# Editing a nanobody against an ATP synthase delta/epsilon subunit

This site poses a mixed chemical problem: a binder must cover hydrophobic side chains on β-strands while accommodating the charged groups and exposed backbone around them. The target is a Microgenomates group protein containing the N-terminal domain of the ATP synthase F1 delta/epsilon subunit. All structures here are computed, and every verdict on binding comes from those models, without measurement.

Target sequence: MISTLHVNIKAKDRIIYEGDVTAVTSFNDIGLFDILPLHENFISIVKNKVILHKNDAQREFKIEAGVLKVRDNKVNIYIGH

Starting nanobody: QVQLQESGGGLVQAGGSLRLSCAASGTFSSLSIEGWYRQAPGKERELVASIDTTGYPLYADSVKGRFTISRDNAKNTVYLQMNSLKPEDTAVYYCAVLQVDEDDESKFYKYWGQGTQVTVSS

Predicted complex (target, then binder):
Amino acid sequence: MISTLHVNIKAKDRIIYEGDVTAVTSFNDIGLFDILPLHENFISIVKNKVILHKNDAQREFKIEAGVLKVRDNKVNIYIGH
Amino acid sequence: QVQLQESGGGLVQAGGSLRLSCAASGTFSSLSIEGWYRQAPGKERELVASIDTTGYPLYADSVKGRFTISRDNAKNTVYLQMNSLKPEDTAVYYCAVLQVDEDDESKFYKYWGQGTQVTVSS
């Protein structure tokens, strides 16, 4: 049973976070959205913050803007500045 | 580098349907998100629907179940089928394309069409 997804949060020249989480939450122009394990392929802008969920725990990364890409149970998030 | 040509707007009675088209030309990156925004008088421009290069659609809550976004890759055209139109849908509708930079995946560029008026009478 797949209960996690692999997340990379990257800036231009460095890795900000890499690990397995139970869900990712962020914001685009529609509003708040969630990525759960086995999510369909998806590309979105992200703004405001990225929230990583590990079961009952959360970790937040404040961001200005970036691009989120979902494929093969992986989430790659590229943030600017 | 991207040119957008909108069509399909007009005047329609409440409950009616319209289909907007956005033909795109120019140089495209391999990753893009295409969509429709609208702006009513005195309101901020809001995202109505978008579709990315994987074909995944997003809809604003106010239009879910009534509007459908789709893409014809052969014609490089994005459509917005608008059914069950309400007077509240009256706005200028803008086609938009977001392209991810080929060298810096954190950067994107937004391109806008000229807008097409949709007016829904009661």

Numbering is sequential along each chain and follows no antibody scheme. Initially, the nanobody's CDR1 and CDR2 gather around target Ile43, its framework meets target Asp29 and Ile30, and CDR3 reaches target Ile45, Val67 and Tyr78. Each step edits the incumbent, the best design so far, and is compared with it. Residues belong to the nanobody unless assigned to the target.

## 1. Positions 52 and 105

Asp52 to Val with Glu105 to Asn sends computed binding sharply down, and no reliable complex emerges. Asp52 in CDR2 hydrogen-bonds to the backbone of target Ile43, which a valine side chain cannot do. Glu105 in CDR3 rests against target Tyr78, perhaps beyond asparagine's reach. The starting design remains the incumbent.

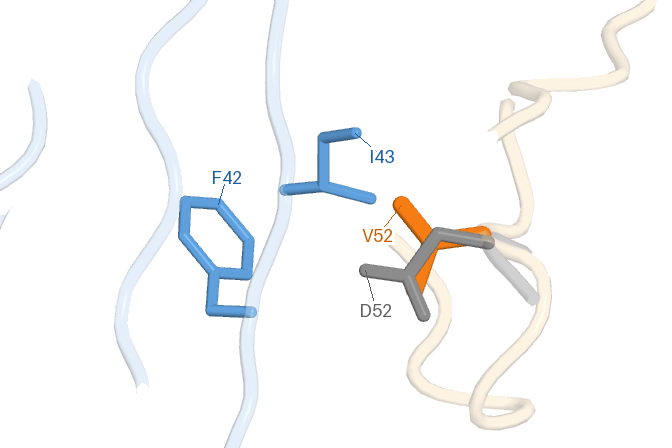
Asp52 to Val near target Phe42 and Ile43, with the old side chain gray, the new one orange and target residues blue. The close-ups each come from a single predicted structure, whose polar contacts are dashed; the text follows the consensus of the predictions, so the two can differ.

## 2. Positions 58 and 110

Leu58 to Asn and Lys110 to Trp together underperform badly in silico and are dropped. The binder's placement becomes uncertain. Leu58 in CDR2 covers target Ile30 and Phe42, a greasy patch ill suited to an amide, while tryptophan cannot reproduce the salt bridge from Lys110 in CDR3 to target Asp29.

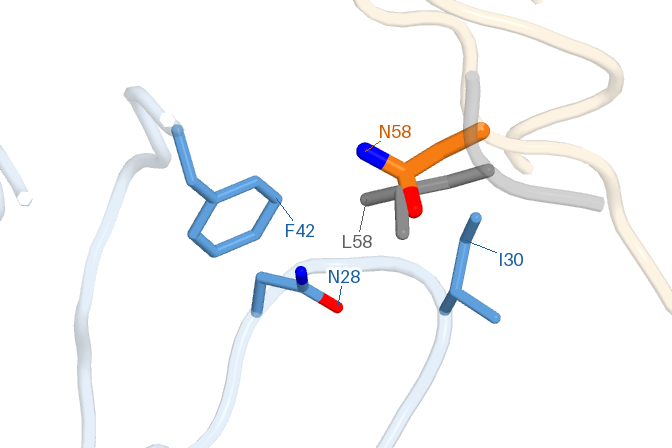
Leu58 to Asn beside target Asn28, Ile30 and Phe42.

## 3. Positions 58, 105 and 106

Leu58 to Lys, Glu105 to Asp and Ser106 to Gln are predicted to be very harmful as a set. None is kept, and no dependable pose results. Lysine would bring charge to the hydrophobic patch, aspartate shortens the reach toward target Tyr78, and glutamine adds bulk where Ser106 only grazes target Tyr78, Ile79 and Gly80.

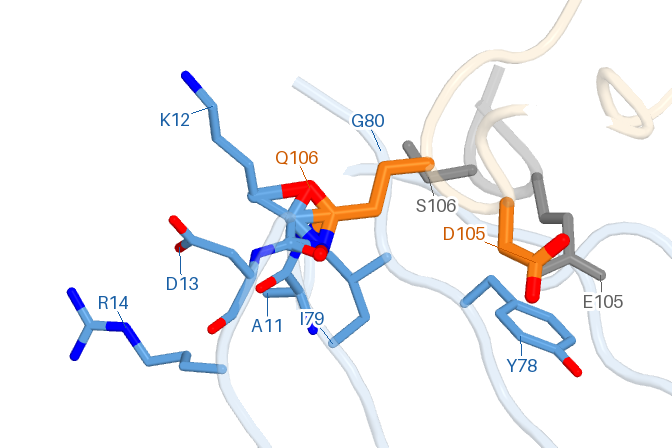
Ser106 to Gln and Glu105 to Asp near target Ala11, Lys12, Tyr78 and Ile79.

## 4. Positions 58 and 100

Leu58 to Tyr with Val100 to Pro is computed to be strongly unfavorable, and the incumbent stands. Without a credible complex, the cause is conjectural: tyrosine may crowd target Ile30 and Phe42, or proline may distort CDR3 where Val100 meets target Val67.

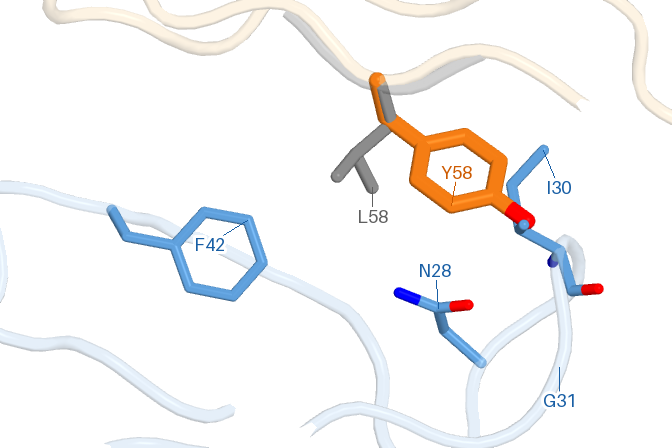
Leu58 to Tyr, superimposed on the earlier pose, near target Ile30 and Phe42.

## 5. Positions 53 and 105

With Thr53 to Tyr and Glu105 to Asp, computed binding falls steeply, so both are discarded. The model cannot settle on a pose. Thr53 in CDR2 only skims target Ile43 and may have no room for a ring. Aspartate preserves the charge at 105 but may fall short of target Tyr78.

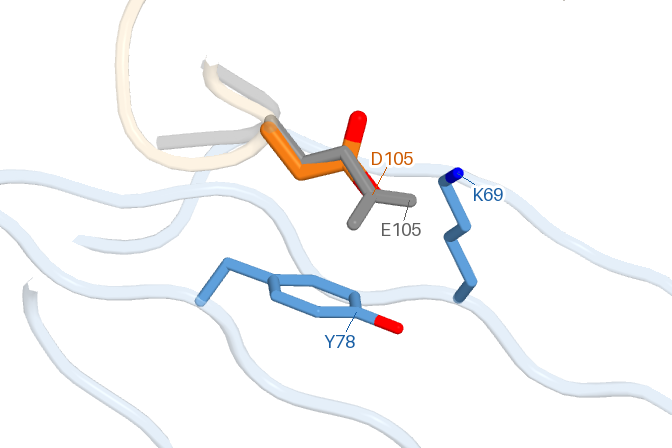
Glu105 to Asp beside target Lys69 and Tyr78.

## 6. Positions 103, 106 and 107

Asp103 to Arg, Ser106 to Thr and Lys107 to Asn, all in CDR3, outperform the start in silico and form the new incumbent. Where serine made only glancing contact, Thr106 settles against target Ala11, Lys12 and Ile79, plausibly helped by its extra methyl group. Asn107 brushes target His81, and position 103 has no consistent partner before or after. Elsewhere, Phe108 gains contact with target Gly80, while Thr54 loses its hydrogen bond to the backbone of target Asn41. Threonine offers the most visible explanation, but its effect is not isolated.

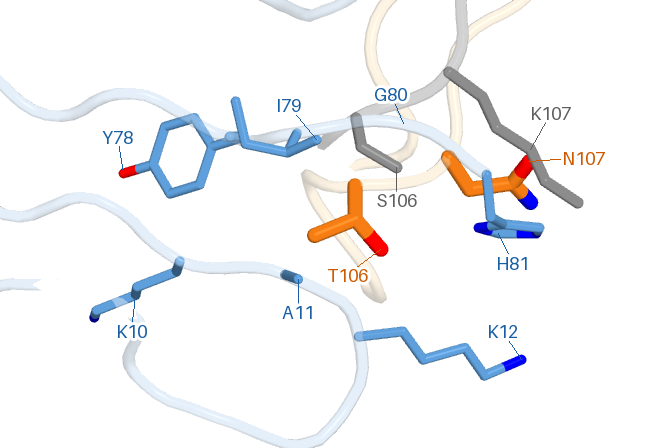
Ser106 to Thr and Lys107 to Asn near target Ala11, Lys12, Ile79 and His81.

## 7. Positions 33 and 105

Ile33 to Ala plus Glu105 to Ile is predicted to be severely harmful and is rejected. No trustworthy pose remains. Ile33 in CDR1 lies over target Ile43 and Ser44, where alanine would probably leave a gap. Isoleucine at 105 puts a branched, uncharged group by target Tyr78.

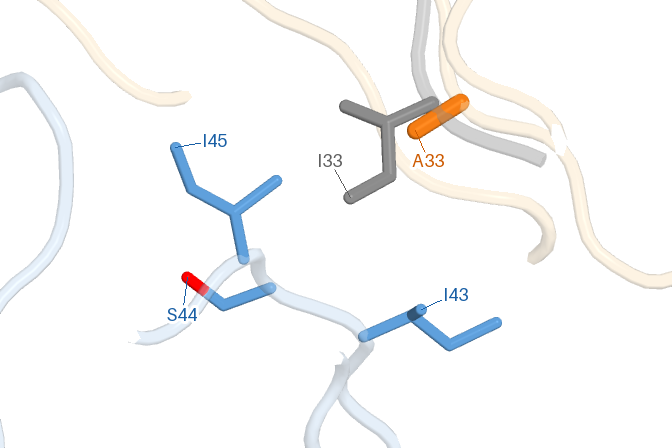
Ile33 to Ala, superimposed on the earlier pose, near target Ile43, Ser44 and Ile45.

## 8. Positions 52, 58 and 100

Asp52 to Ser, Leu58 to Asn and Val100 to Ile fall far below the incumbent in computed binding and are set aside. The complex is unresolved. Serine may be too short for the hydrogen bond to the backbone of target Ile43, and asparagine offers target Phe42 little nonpolar surface. Isoleucine is a conservative change beside target Val67, but its own effect is hidden.

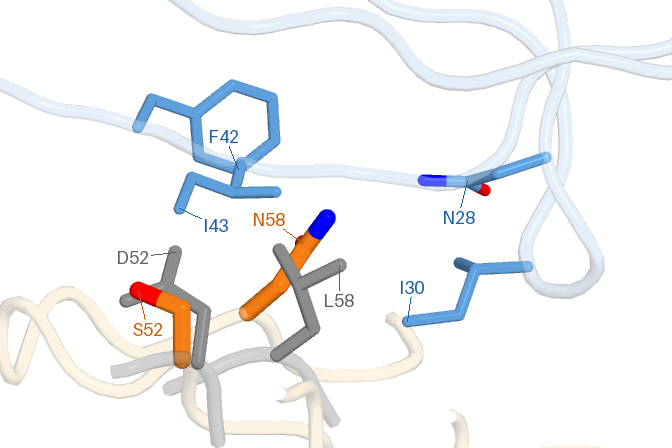
Leu58 to Asn and Asp52 to Ser near target Ile30, Phe42 and Ile43.

## 9. Positions 100 and 108

Val100 to Ile with Phe108 to Trp is computed to be favorable, and both are carried forward. Ile100 keeps the contact with target Val67, and Trp108 covers the same target residues as phenylalanine: Ala65, Gly66, Val67 and Gly80. Larger nonpolar side chains may fill this surface better. Glu105 also gains a salt bridge to target Lys69. Since Ile100 is tolerated here, the loss in step 8 more likely arose in CDR2.

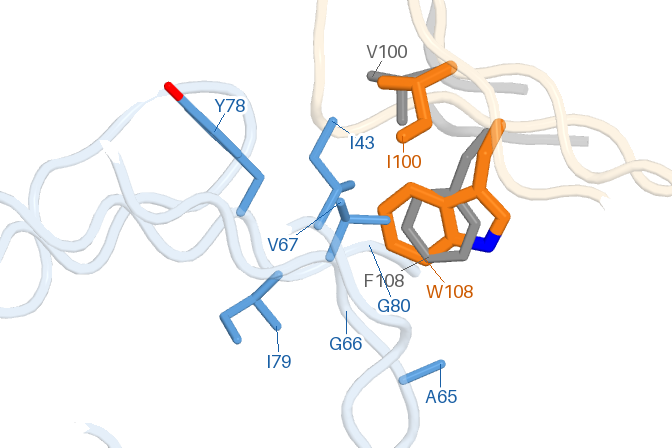
Phe108 to Trp and Val100 to Ile near target Ala65, Gly66, Val67 and Gly80.

## 10. Positions 106 and 110

Thr106 to Asp and Lys110 to Ile underperform by a wide margin in silico, leaving the incumbent unchanged. The binder has no convincing placement. Aspartate would put a charge where threonine nestles against target Ala11, Lys12 and Tyr78. Lys110 only grazes target Asp29 and Ile45 in this incumbent, but isoleucine would remove any attraction to that acid.

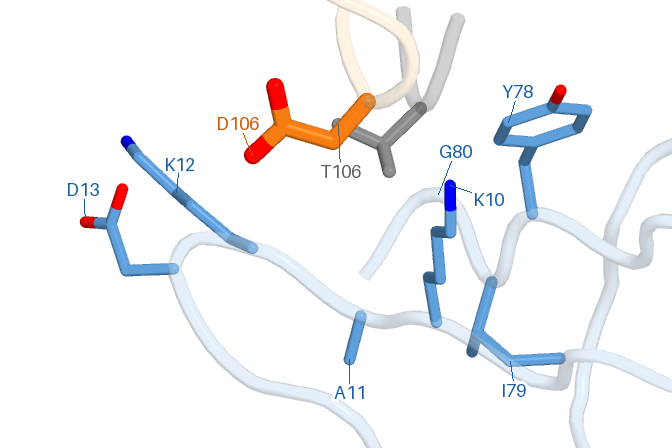
Thr106 to Asp among target Ala11, Lys12, Asp13 and Tyr78.

## 11. Positions 56 and 106

Computed binding drops heavily with Tyr56 to Gln and Thr106 to Ser, and neither is retained. The pose is again uncertain. Tyr56 in CDR2 lies across target His39, Glu40 and Phe42, offering a flat ring that glutamine lacks. Serine gives up threonine's methyl group near target Ala11 and Lys12.

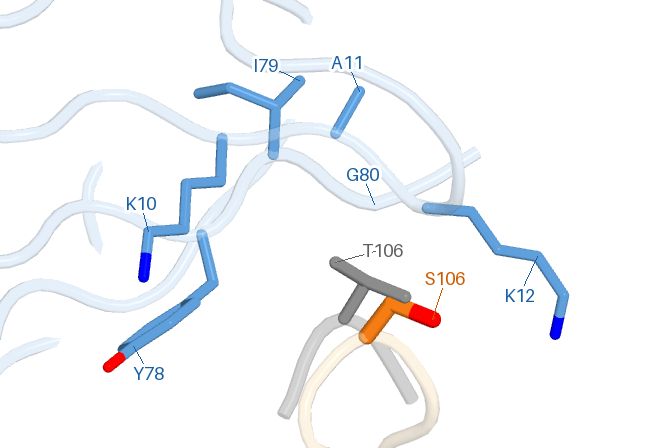
Thr106 to Ser, superimposed on the earlier pose, near target Ala11, Lys12 and Tyr78.

## 12. Positions 108 and 109

Trp108 to Phe with Tyr109 to Lys is predicted to be very helpful and becomes the incumbent. The contacts do not explain the gain. Phe108 covers target Ala65, Gly66, Val67 and Gly80 as tryptophan did, and position 109 has no lasting partner in either form. The smaller ring may fit better, or lysine may influence CDR3 indirectly.

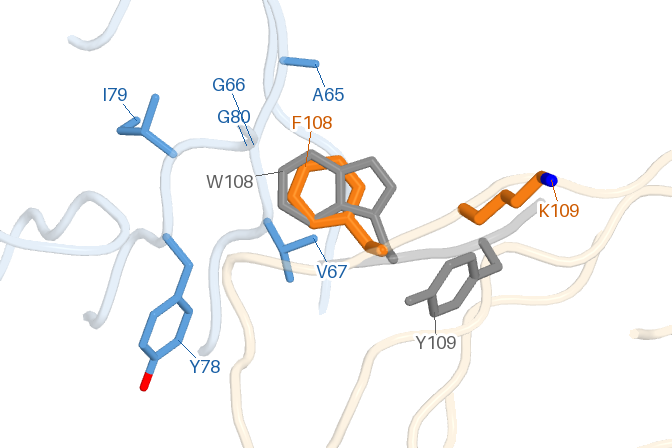
Trp108 to Phe and Tyr109 to Lys, with target Ala65, Gly66, Val67 and Gly80.

## 13. Positions 58, 105 and 107

Leu58 to Glu, Glu105 to Leu and Asn107 to Lys are computed to be highly unfavorable and are not adopted. Glu58 hydrogen-bonds to target Asn28 and stays against Phe42 but leaves Ile30. Leu105 retains target Tyr78 without the salt bridge to Lys69, and Lys107 loses the faint contact with target His81.

Elsewhere, Thr106 trades target Ala11 for Gly80, Tyr37 sits less closely against target Asp29, and Phe108 loses target Gly66. The new hydrogen bond apparently cannot offset these losses.

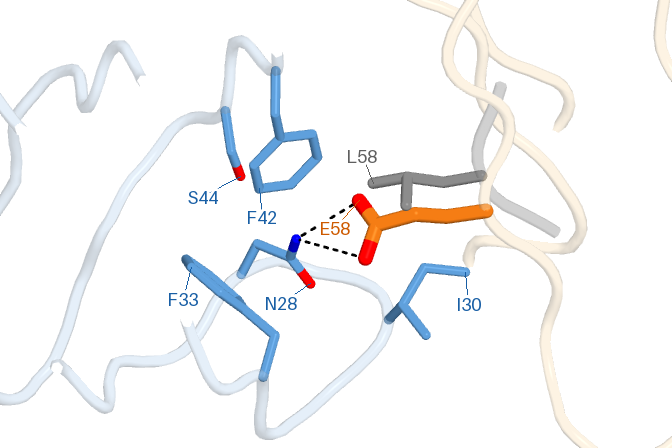
Leu58 to Glu near target Asn28, Ile30 and Phe42.

## 14. Positions 56 and 108

Tyr56 to Arg with Phe108 to Lys lowers computed binding drastically, so the incumbent stays. No reliable complex forms in the model. Both edits exchange a ring for a flexible cation. Arginine might have paired with target Glu40, but lysine finds no acid on the target patch of Ala65, Gly66, Val67 and Gly80.

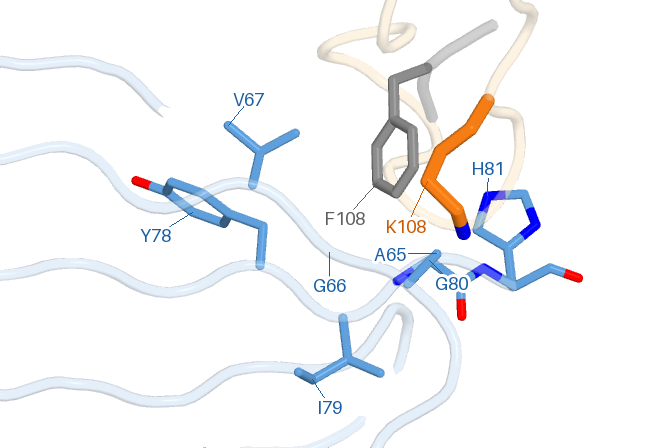
Phe108 to Lys, superimposed on the earlier pose, near target Ala65, Gly66, Val67 and Gly80.

## 15. Positions 31, 105 and 108

Leu31 to Val, Glu105 to Leu and Phe108 to Val greatly underperform in silico and are abandoned. Position 31 in CDR1 shifts from target Lys69 to Ile43. Leu105 keeps target Tyr78 but cannot pair with Lys69, and Thr106 again exchanges target Ala11 for Gly80. Val108 merely brushes target Val67, suggesting that hydrophobicity without breadth is insufficient here.

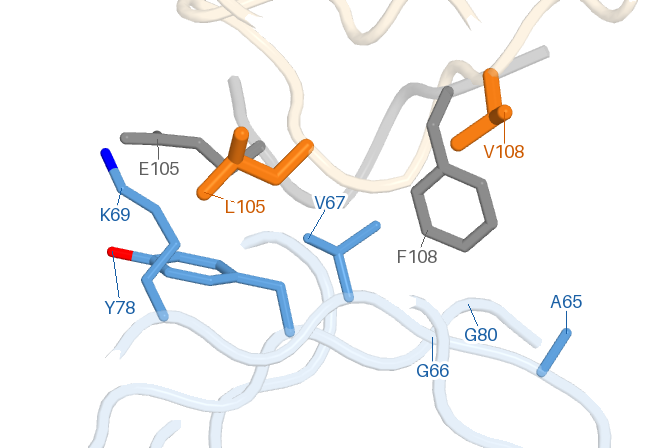
Phe108 to Val and Glu105 to Leu near target Val67, Lys69 and Tyr78.

## 16. Positions 58, 105 and 106

Leu58 to Met, Glu105 to Leu and Thr106 to Ser are predicted to do substantial harm, and none survives. Met58 holds target Phe42 but releases Ile30. Ser106 keeps target Tyr78 and Ile79 but loses Ala11 and Lys12. Leu105 stays on target Tyr78, while Phe108 trades target Gly80 for Ile45. The salt bridges from Glu105 to target Lys69 and from Asp104 to target Lys12 both disappear, so CDR3 appears less firmly anchored.

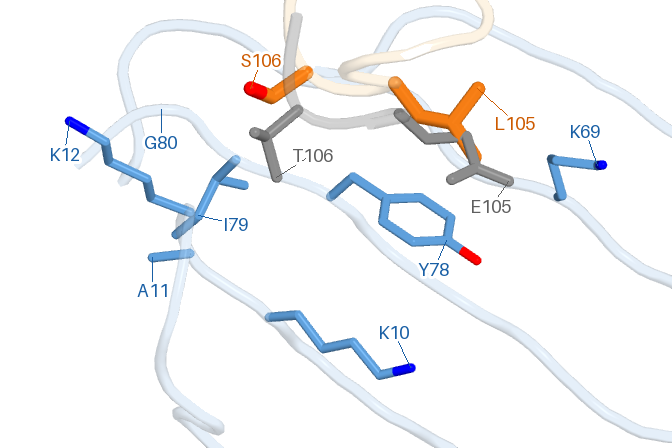
Thr106 to Ser and Glu105 to Leu near target Ala11, Lys12, Lys69 and Tyr78.

## 17. Positions 56 and 110

Tyr56 to Arg and Lys110 to Asp are together computed to be deeply unfavorable and are discarded. The pose cannot be trusted. Arginine removes the ring from target His39, Glu40 and Phe42, while aspartate would turn the salt bridge with target Asp29 into a repulsion.

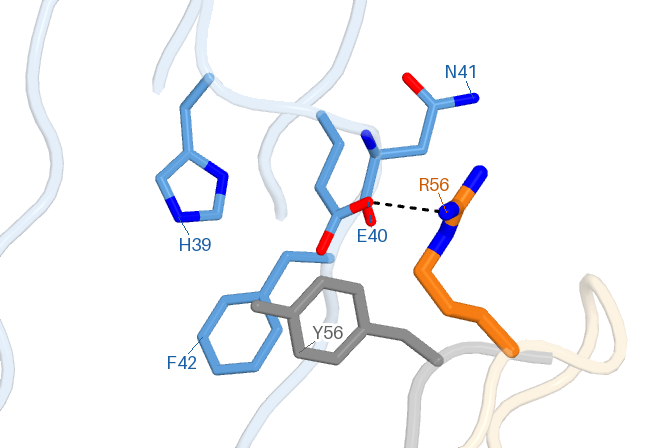
Tyr56 to Arg beside target His39, Glu40, Asn41 and Phe42.

## 18. Positions 106 and 110

After Thr106 to Ser and Lys110 to Tyr, computed binding goes down sharply, and the incumbent holds. Ser106 loses target Ala11 and Lys12 and only skims Tyr78, Ile79 and Gly80. Tyr110 replaces the salt bridge with slight contact at target Asp29 and Ile45. Either loss could contribute.

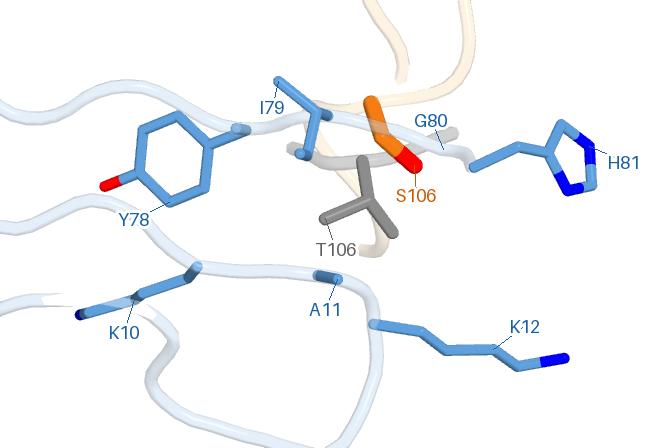
Thr106 to Ser near target Ala11, Lys12, Tyr78 and Ile79.

## The resulting design

The best design overall comes from step 12. It far outperforms the start in silico, and its interface is predicted with confidence. It carries Val100 to Ile, Asp103 to Arg, Ser106 to Thr, Lys107 to Asn and Tyr109 to Lys, all in CDR3.

Final nanobody: QVQLQESGGGLVQAGGSLRLSCAASGTFSSLSIEGWYRQAPGKERELVASIDTTGYPLYADSVKGRFTISRDNAKNTVYLQMNSLKPEDTAVYYCAVLQIDERDETNFKKYWGQGTQVTVSS

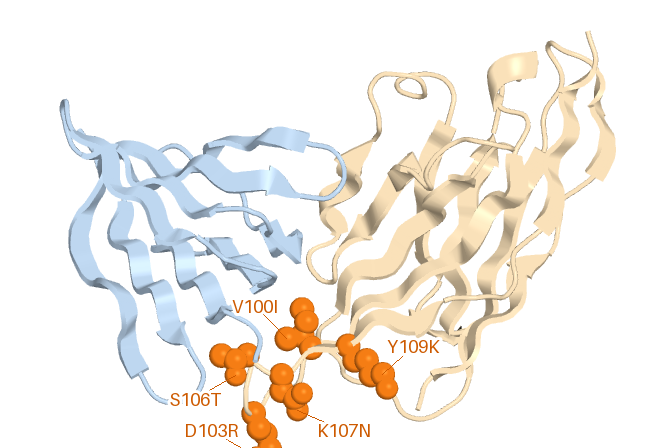
The final complex, with the target pale blue, the binder pale orange and side chains that differ from the start as orange spheres.

## What the predictions favor

Because every step combines edits, these preferences are inferences. On the target's hydrophobic surfaces, the predictions favor well-fitted nonpolar groups: Leu58 on target Ile30 and Phe42, Ile33 on target Ile43, and Ile100 on target Val67. They favor rings on broader surfaces, with Tyr56 along target His39, Glu40 and Phe42, and Phe108 over target Ala65, Gly66, Val67 and Gly80. Thr106 supplies a compact, branched side chain between target Ala11, Lys12, Tyr78 and Ile79.

The favored polar partners are Asp52 for the backbone of target Ile43, Lys110 and Tyr37 for target Asp29, Asp104 for target Lys12, and Glu105 for target Lys69 and Tyr78.

The predictions argue against shrinking Ile33 or Thr106, removing the rings at 56 or 108, putting charge on the hydrophobic patches, and replacing Asp52, Leu58, Glu105 or Lys110. Even the conservative substitutions tried at 58 and 105 occur only in designs with much weaker computed binding.